The target was a peptide ABC transporter substrate-binding protein from Methyloversatilis.

Target sequence: MTTRIPEADWRRLSTLKPVALERLCNRILEELMLVAQSEDTSHERYLSIFKLIEDRDKQIALTFDGLSRSNALFKLTEMRRENLLTDQEFAEFSDETQRIVSRML

Starting minibinder sequence: MTEAERIKARLKEEGLREIDAYIEAVEKEAETPEELAIVAKIKAEKKMFRIYMDFSAPEDLPTLKEIYRYYVGISGDLQEELMRKAERRRRAQ

In silico complex, binder last:
């Protein structure tokens, strides 16, 4: 893909980044609570939580670290694929950006 | 073909080869619905890897490498998870 993100869409994405990050972190915390309350032994639950945090930190990095204009469409697509943006929030991007992201999904 | 395009093609080819090796290994072992769901997830990650590699500009090497490391890594982790589940199942039988 060689299409550059429109400047208005870049600014919108930059505004939405902390919102999407908060949503992902909340989802991860809910996952951790389920593991902590599972039927496994305390040691098994501790190990599972540690692994879950490690795995989800990689997801956070993929989706949010190093956001730049050149990778903006990729990061936006990840946010959309993971349901971190509402339909209303996504609709605020330009029609071109919406079409590009939707075609990837 | 430019140098950037050659490097992108190599990263894509190598990544697909590695993920396909993980899929082949898990397909031989998976039996339970839980294990089969893991196989399906690895296949879904392969699809996203291919799409993102194809969609990214060859000149954006940092993004290409990020996609490679993440999707090949998670696919390997899922393969390991499946193998541990299958081993536990065999020991319980």
């Amino acid at each position: 893909m060689t299409t550059r993100i429109p400047e208005a869409d870049w600014r919108r994405l930059s505004t939405l980044k902390p919102v999407a990050l908060e949503r992902l972190c909340n989802r991860i915390l809910e996952e951790l609570m389920l593991v902590a309350q599972s039927e496994d032994t305390s040691h098994e639950r501790y190990l599972s939580i540690f692994k879950l945090i490690e795995d989800r930190d990689k997801q956070i990095a993929l989706t949010f670290d190093g956001l730049s204009r050149s990778n903006a469409l990729f990061k936006l697509t990840e946010m959309r694929r993971e349901n971190l943006l509402t339909d209303q929030e996504f609709a605020e991007f330009s029609d071109e950006t919406q079409r590009i992201v939707s075609r990837m999904l | 073909m430019t140098e950037a395009e050659r490097i992108k093609a190599r990263l894509k080819e190598e990544g697909l080869r590695e993920i396909d090796a993980y899929i082949e290994a898990v397909e031989k072992e998976a039996e339970t619905p839980e294990e089969l769901a893991i196989v399906a997830k690895i296949k879904a990650e392969k699809k996203m890897f291919r799409i993102y590699m194809d969609f990214s500009a060859p000149e954006d090497l940092p993004t290409l490498k990020e996609i490679y490391r993440y999707y090949v890594g998670i696919s390997g982790d899922l393969q390991e998870e499946l193998m541990r589940k299958a081993e536990r199942r065999r020991r319980a039988q």

All structures and effects on binding described here were computational predictions, and none was measured.

## Y68F

Replacing Y68, on helix 3 of the binder, with phenylalanine was computed to be neutral. Neither ring made a consistent contact with the target, so the deleted hydroxyl apparently contributed little to the interface. The starting design remained the current lead.

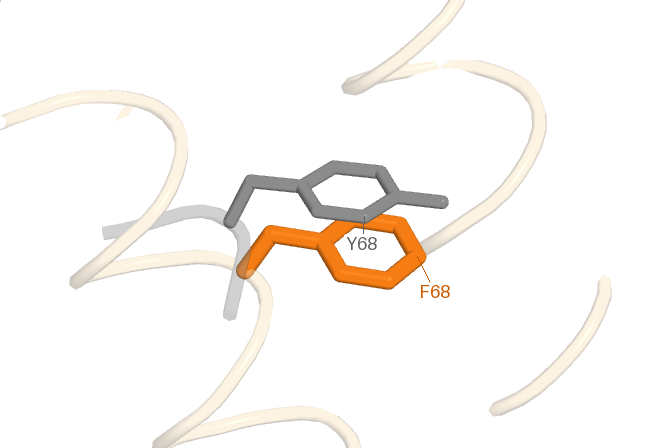
Y68F, with the old side chain in gray and the new one in orange; target residues, blue in the close-ups, are too distant to appear here. Each close-up shows one of several predicted models, with close polar atoms joined by dashes; a bond that most other predictions lack is treated as absent in the text.

## E66V

The helix 3 mutant E66V was computed to be unfavorable. Binder E66 had rested against target L62 and formed a salt bridge with target K75, whereas the mutant could not be placed reliably on the target. A short, nonpolar valine probably could not supply the polar contact with the lysine.

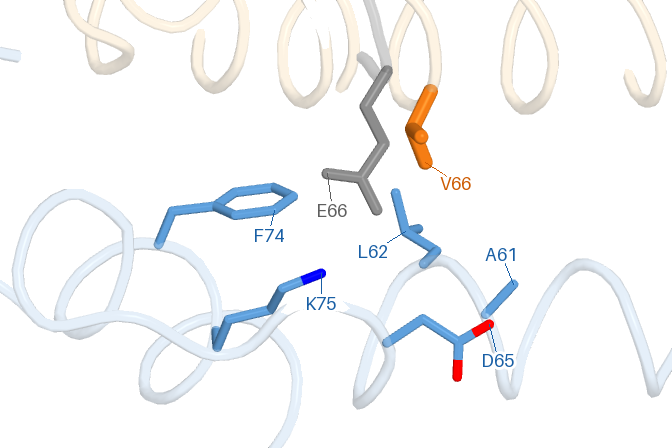
E66V beside target A61, L62, D65, F74 and K75.

## E45V

On helix 2, E45V was also computed to be unfavorable. The glutamate had formed a salt bridge with target R81, which valine cannot do. Loss of that pairing was a plausible cause, although the modelled complex was too uncertain to show the new contacts.

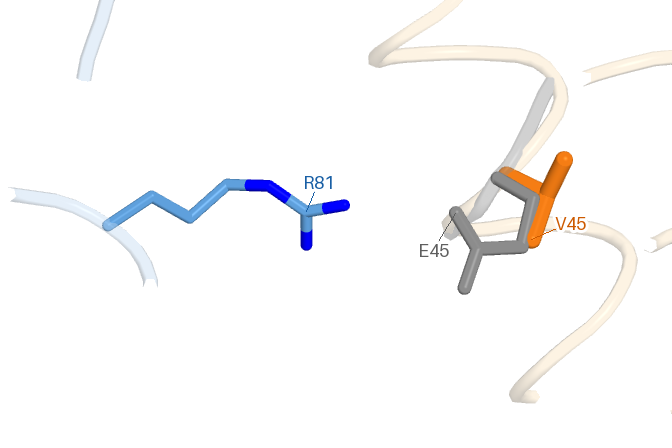
E45V laid onto the earlier design's pose, with target R81.

## E66Q

The E66Q replacement was computed to be strongly favorable, and this mutant became the current lead. Glutamine kept the contact with target L62, exchanged the salt bridge to target K75 for a hydrogen bond, and added hydrogen bonds to the backbone of target A61 and D65. Unlike a carboxylate, an amide can donate hydrogen bonds as well as accept them, which likely suited this site. Elsewhere, binder Y52 shifted its packing from target E78 to M104.

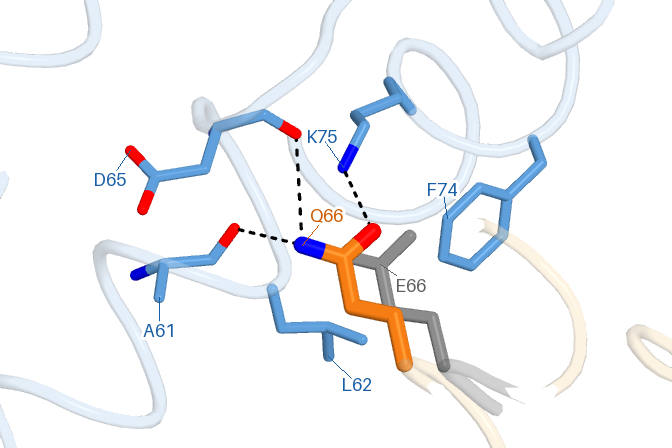
E66Q among target A61, L62, D65, F74 and K75.

## Y70L

Relative to the current lead, Y70L on helix 3 was computed to be strongly unfavorable. The tyrosine had lain across target K58, Q59 and L62, and no dependable binding arrangement emerged with leucine. The smaller, branched side chain presumably could not cover this helical surface as a flat ring did.

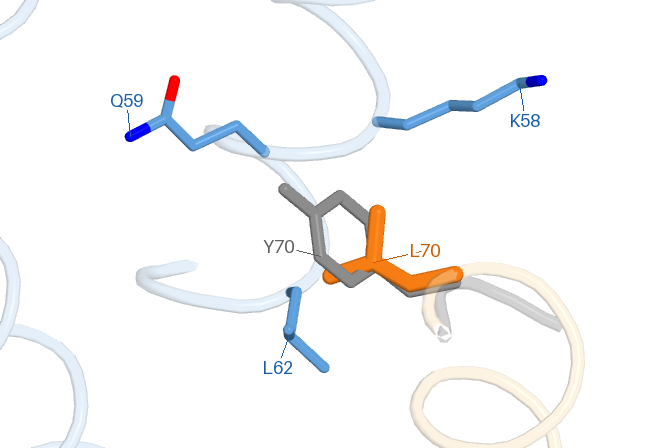
Y70L with target K58, Q59 and L62.

## Y71N

A strongly unfavorable effect was computed for the neighboring replacement, Y71N. Binder Y71 had contacted target L62 while hydrogen bonding to target E78 and R81. The mutant's placement was uncertain, but asparagine was probably too short to reach those polar partners and offered little surface to the leucine.

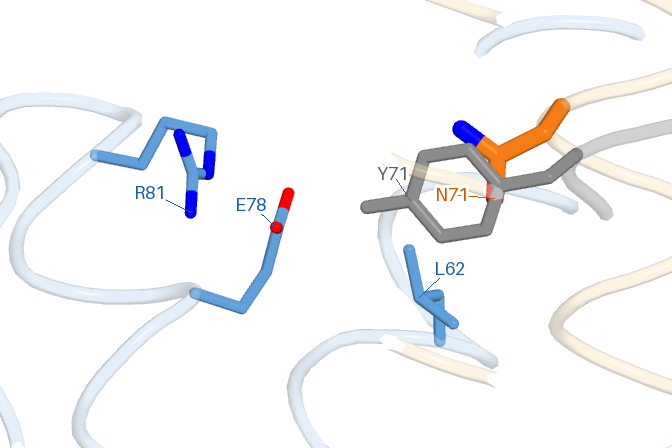
Y71N with target L62, E78 and R81.

## I51R

I51R, on helix 2, was computed to make little difference and was not retained. Like isoleucine, arginine leaned against target M104, and it also hydrogen bonded to the backbone of target M104 and L105. Binder Q66 meanwhile lost contact with target L62, so gains and losses may have balanced.

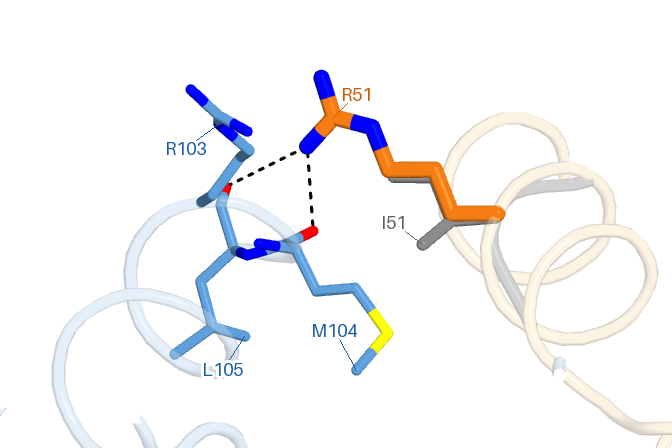
I51R near target R103, M104 and L105.

## Y70Q

The Y70Q mutant was computed to be highly unfavorable. With the ring that had covered target K58, Q59 and L62 removed, the binder again had no well-defined position. Since neither nonpolar leucine nor polar glutamine could stand in for tyrosine, its broad aromatic face appeared to be the important feature.

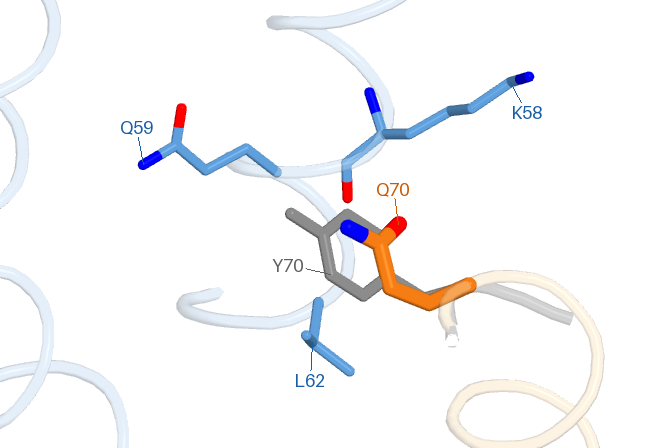
Y70Q beside target K58, Q59 and L62.

## Y52W

Enlarging a helix 2 aromatic residue through Y52W was computed to be strongly unfavorable. Binder Y52 had nestled against target F74, T77 and M104 and hydrogen bonded to target E78. The mutant gave no trustworthy model of the complex. Tryptophan lacks the hydroxyl and may also have been too bulky for the site.

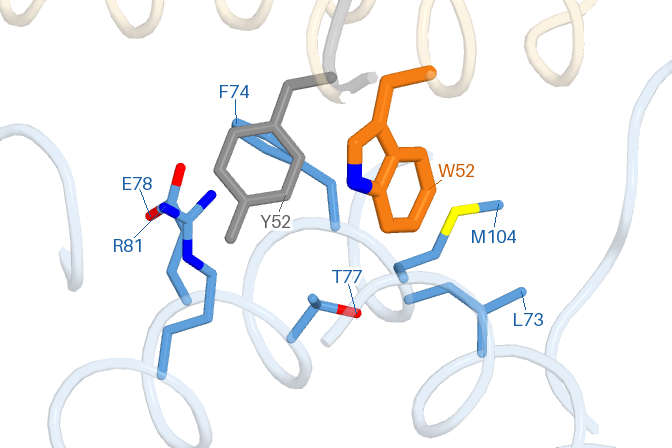
Y52W among target L73, F74, T77, E78, R81 and M104.

## D54E

The conservative helix 2 replacement D54E was computed to be neutral, leaving the current lead in place. Neither acid engaged the target consistently, and lengthening the side chain at constant charge brought no new partner within reach.

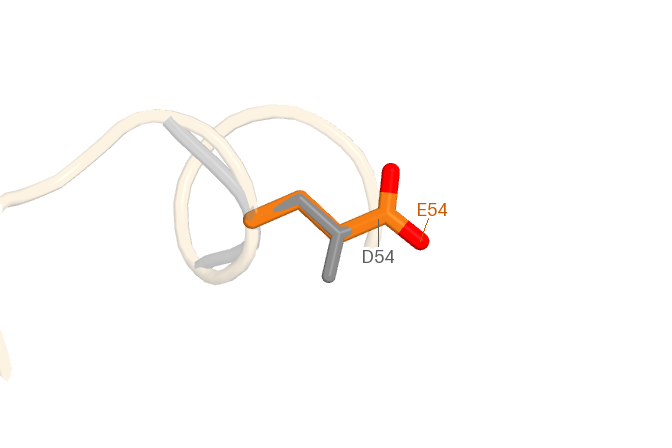
D54E, with no target residue near enough to be drawn.

## S56I

S56I, in the loop between helices 2 and 3, was computed to be favorable and joined E66Q in the current lead. Serine had made no lasting contact with the target, whereas isoleucine settled against target F74. This added hydrophobic packing apparently outweighed the loss of a hydrogen bond from binder D60 to target S70 and of the contact between binder Q66 and target L62.

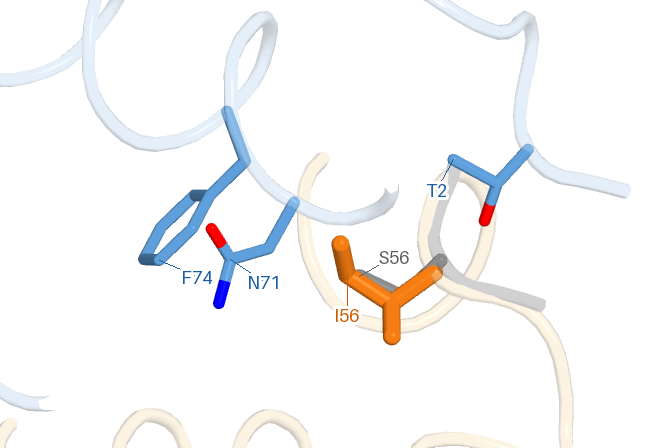
S56I with target T2, N71 and F74.

## E45K

The charge reversal E45K was computed to be unfavorable. The salt bridge to target R81 disappeared, lysine found no stable partner, and binder Y71 lost its hydrogen bond to the same arginine. Together with E45V, this suggested that an acid suited the position facing the positively charged target R81.

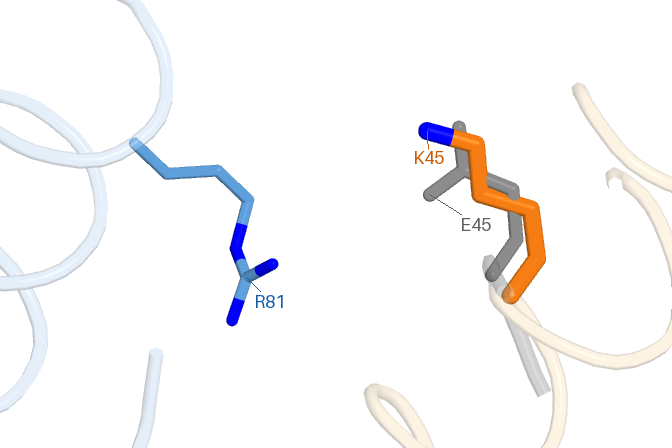
E45K and target R81.

## Q66F

For Q66F, the computed effect was strongly unfavorable. Phenylalanine lay against target A61 and L62 but could not reproduce glutamine's hydrogen bonds to target K75 or to the backbone of target A61 and D65. Also lost were a hydrogen bond from binder T63 to target N71 and a salt bridge from binder D77 to target K51. Nonpolar packing seemed a poor substitute for these polar interactions.

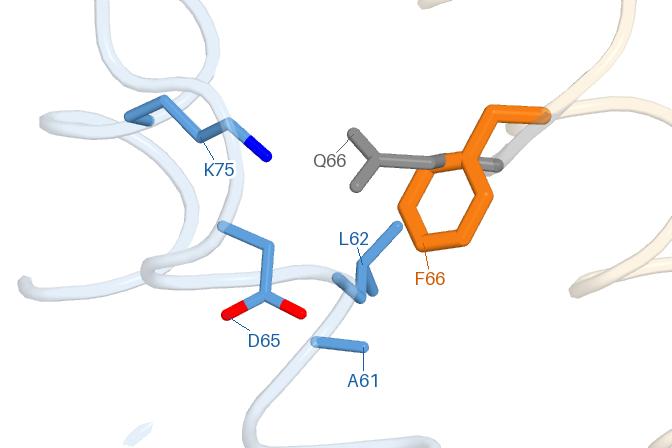
Q66F beside target A61, L62, D65 and K75.

## I56Y

The loop mutant I56Y was computed to be highly unfavorable. Tyrosine preserved the packing with target F74 and added a hydrogen bond to its backbone, while binder D77 gained a salt bridge to target K58. However, binder T63 lost its contacts with target N71 and F74, and binder Q66 lost its bond to the backbone of target A61. The larger ring may have fitted only by displacing nearby parts of the interface.

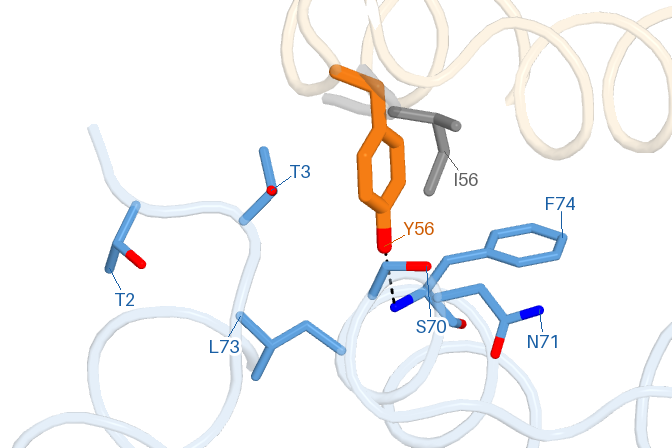
I56Y among target T2, T3, S70, N71, L73 and F74.

## D77S

On helix 3, D77S was computed to be favorable and was carried into the current lead. Aspartate had paired with target K51 but sat close to the like-charged target D55. Neutral serine hydrogen bonded to both, probably relieving the repulsion. Binder Q66 and I67 also gained packing with target L62, and binder I74 with target D55, while binder Y52 and F55 lost contact with target M104 and I100, respectively.

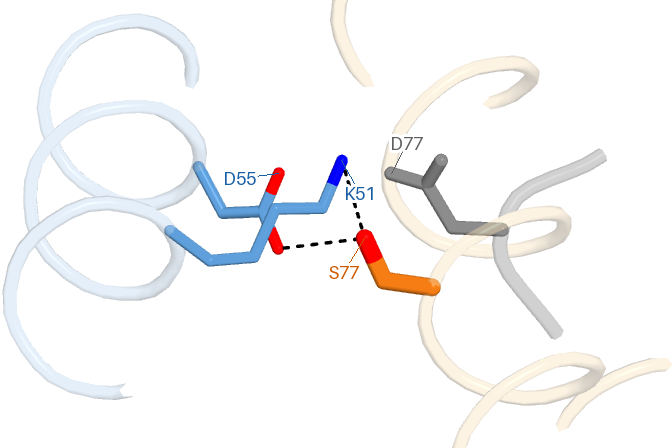
D77S with target K51 and D55.

## R88K

Essentially no change was computed for R88K, farther along helix 3, and arginine was kept. Both residues formed a salt bridge with target D40, suggesting that positive charge mattered more here than the group carrying it.

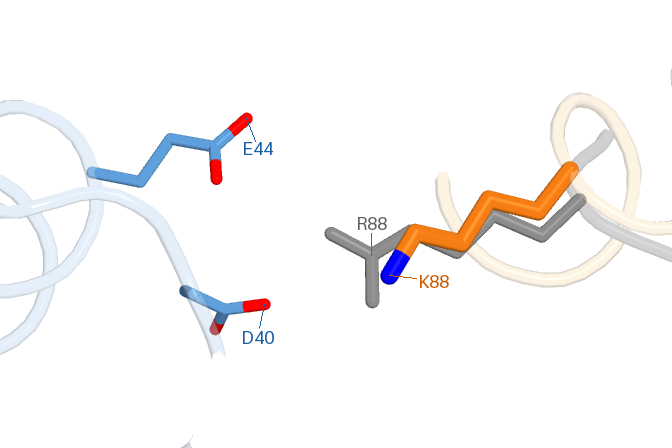
R88K near target D40 and E44.

## Q66W

Q66W was computed to be strongly unfavorable. Tryptophan touched only target A61, giving up glutamine's packing with target L62 and its hydrogen bonds to target K75 and the backbone of target A61 and D65. As with valine and phenylalanine, the result pointed to a site better served by a slender polar side chain.

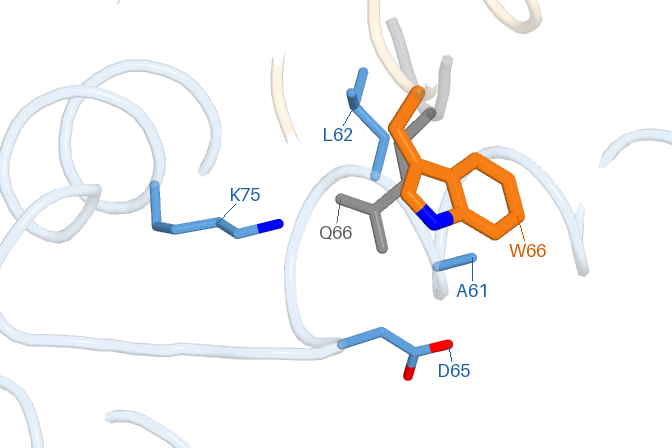
Q66W with target A61, L62, D65 and K75.

## M48I

The helix 2 replacement M48I was computed to be neutral and was not adopted. Both side chains rested against target R81. That arginine gained packing and a hydrogen bond with binder Y52 but lost its salt bridge to binder E45 and its hydrogen bond to binder Y71. Binder Q66 also lost its bond to the backbone of target D65. The arginine's new interactions may have compensated for these losses.

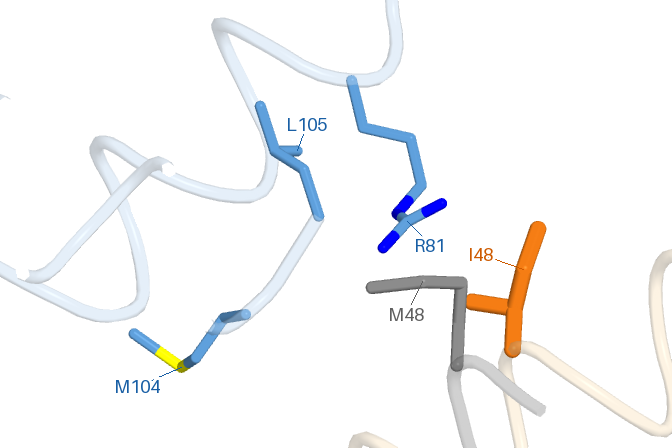
M48I beside target R81, M104 and L105.

## Final design and target preferences

The best design of the series combined E66Q, S56I and D77S. It was computed to be far more favorable than the starting design, and its interface was predicted with confidence.

Final sequence: MTEAERIKARLKEEGLREIDAYIEAVEKEAETPEELAIVAKIKAEKKMFRIYMDFIAPEDLPTLKQIYRYYVGISGSLQEELMRKAERRRRAQ

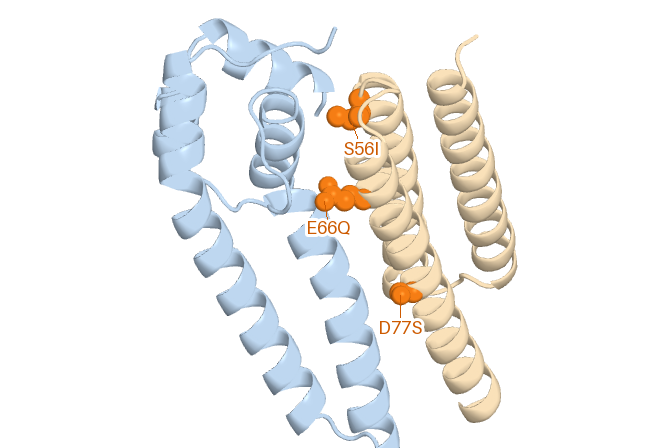
The final complex, with the target in pale blue, the binder in pale orange and the side chains that differ from the start as orange spheres.

The predictions favored an interface built around tyrosines: binder Y52 against target F74, T77 and E78, binder Y70 across target K58, Q59 and L62, and binder Y71 linking target L62 to E78 and R81. Binder F55 and I67 added hydrophobic packing around target F74, although neither was varied.

Around this core, the predictions favored glutamine at binder position 66, to hydrogen bond with the target's backbone and K75, and isoleucine at binder position 56, to meet target F74. They also preferred a small, neutral polar residue at binder position 77, beside the opposite charges of target K51 and D55, and an acid at binder position 45, facing target R81. Binder positions 48, 51, 54, 68 and 88 each tolerated the replacement tested, without a predicted gain.

The changes to avoid, according to the predictions, were removing the rings at binder positions 70 and 71, enlarging the residues at 52 and 56, placing hydrophobic side chains at 66, and removing or reversing the charge at 45. Added contacts alone did not ensure improvement: the favored side chains matched the size, charge and hydrogen bonding needs of the target surface they faced.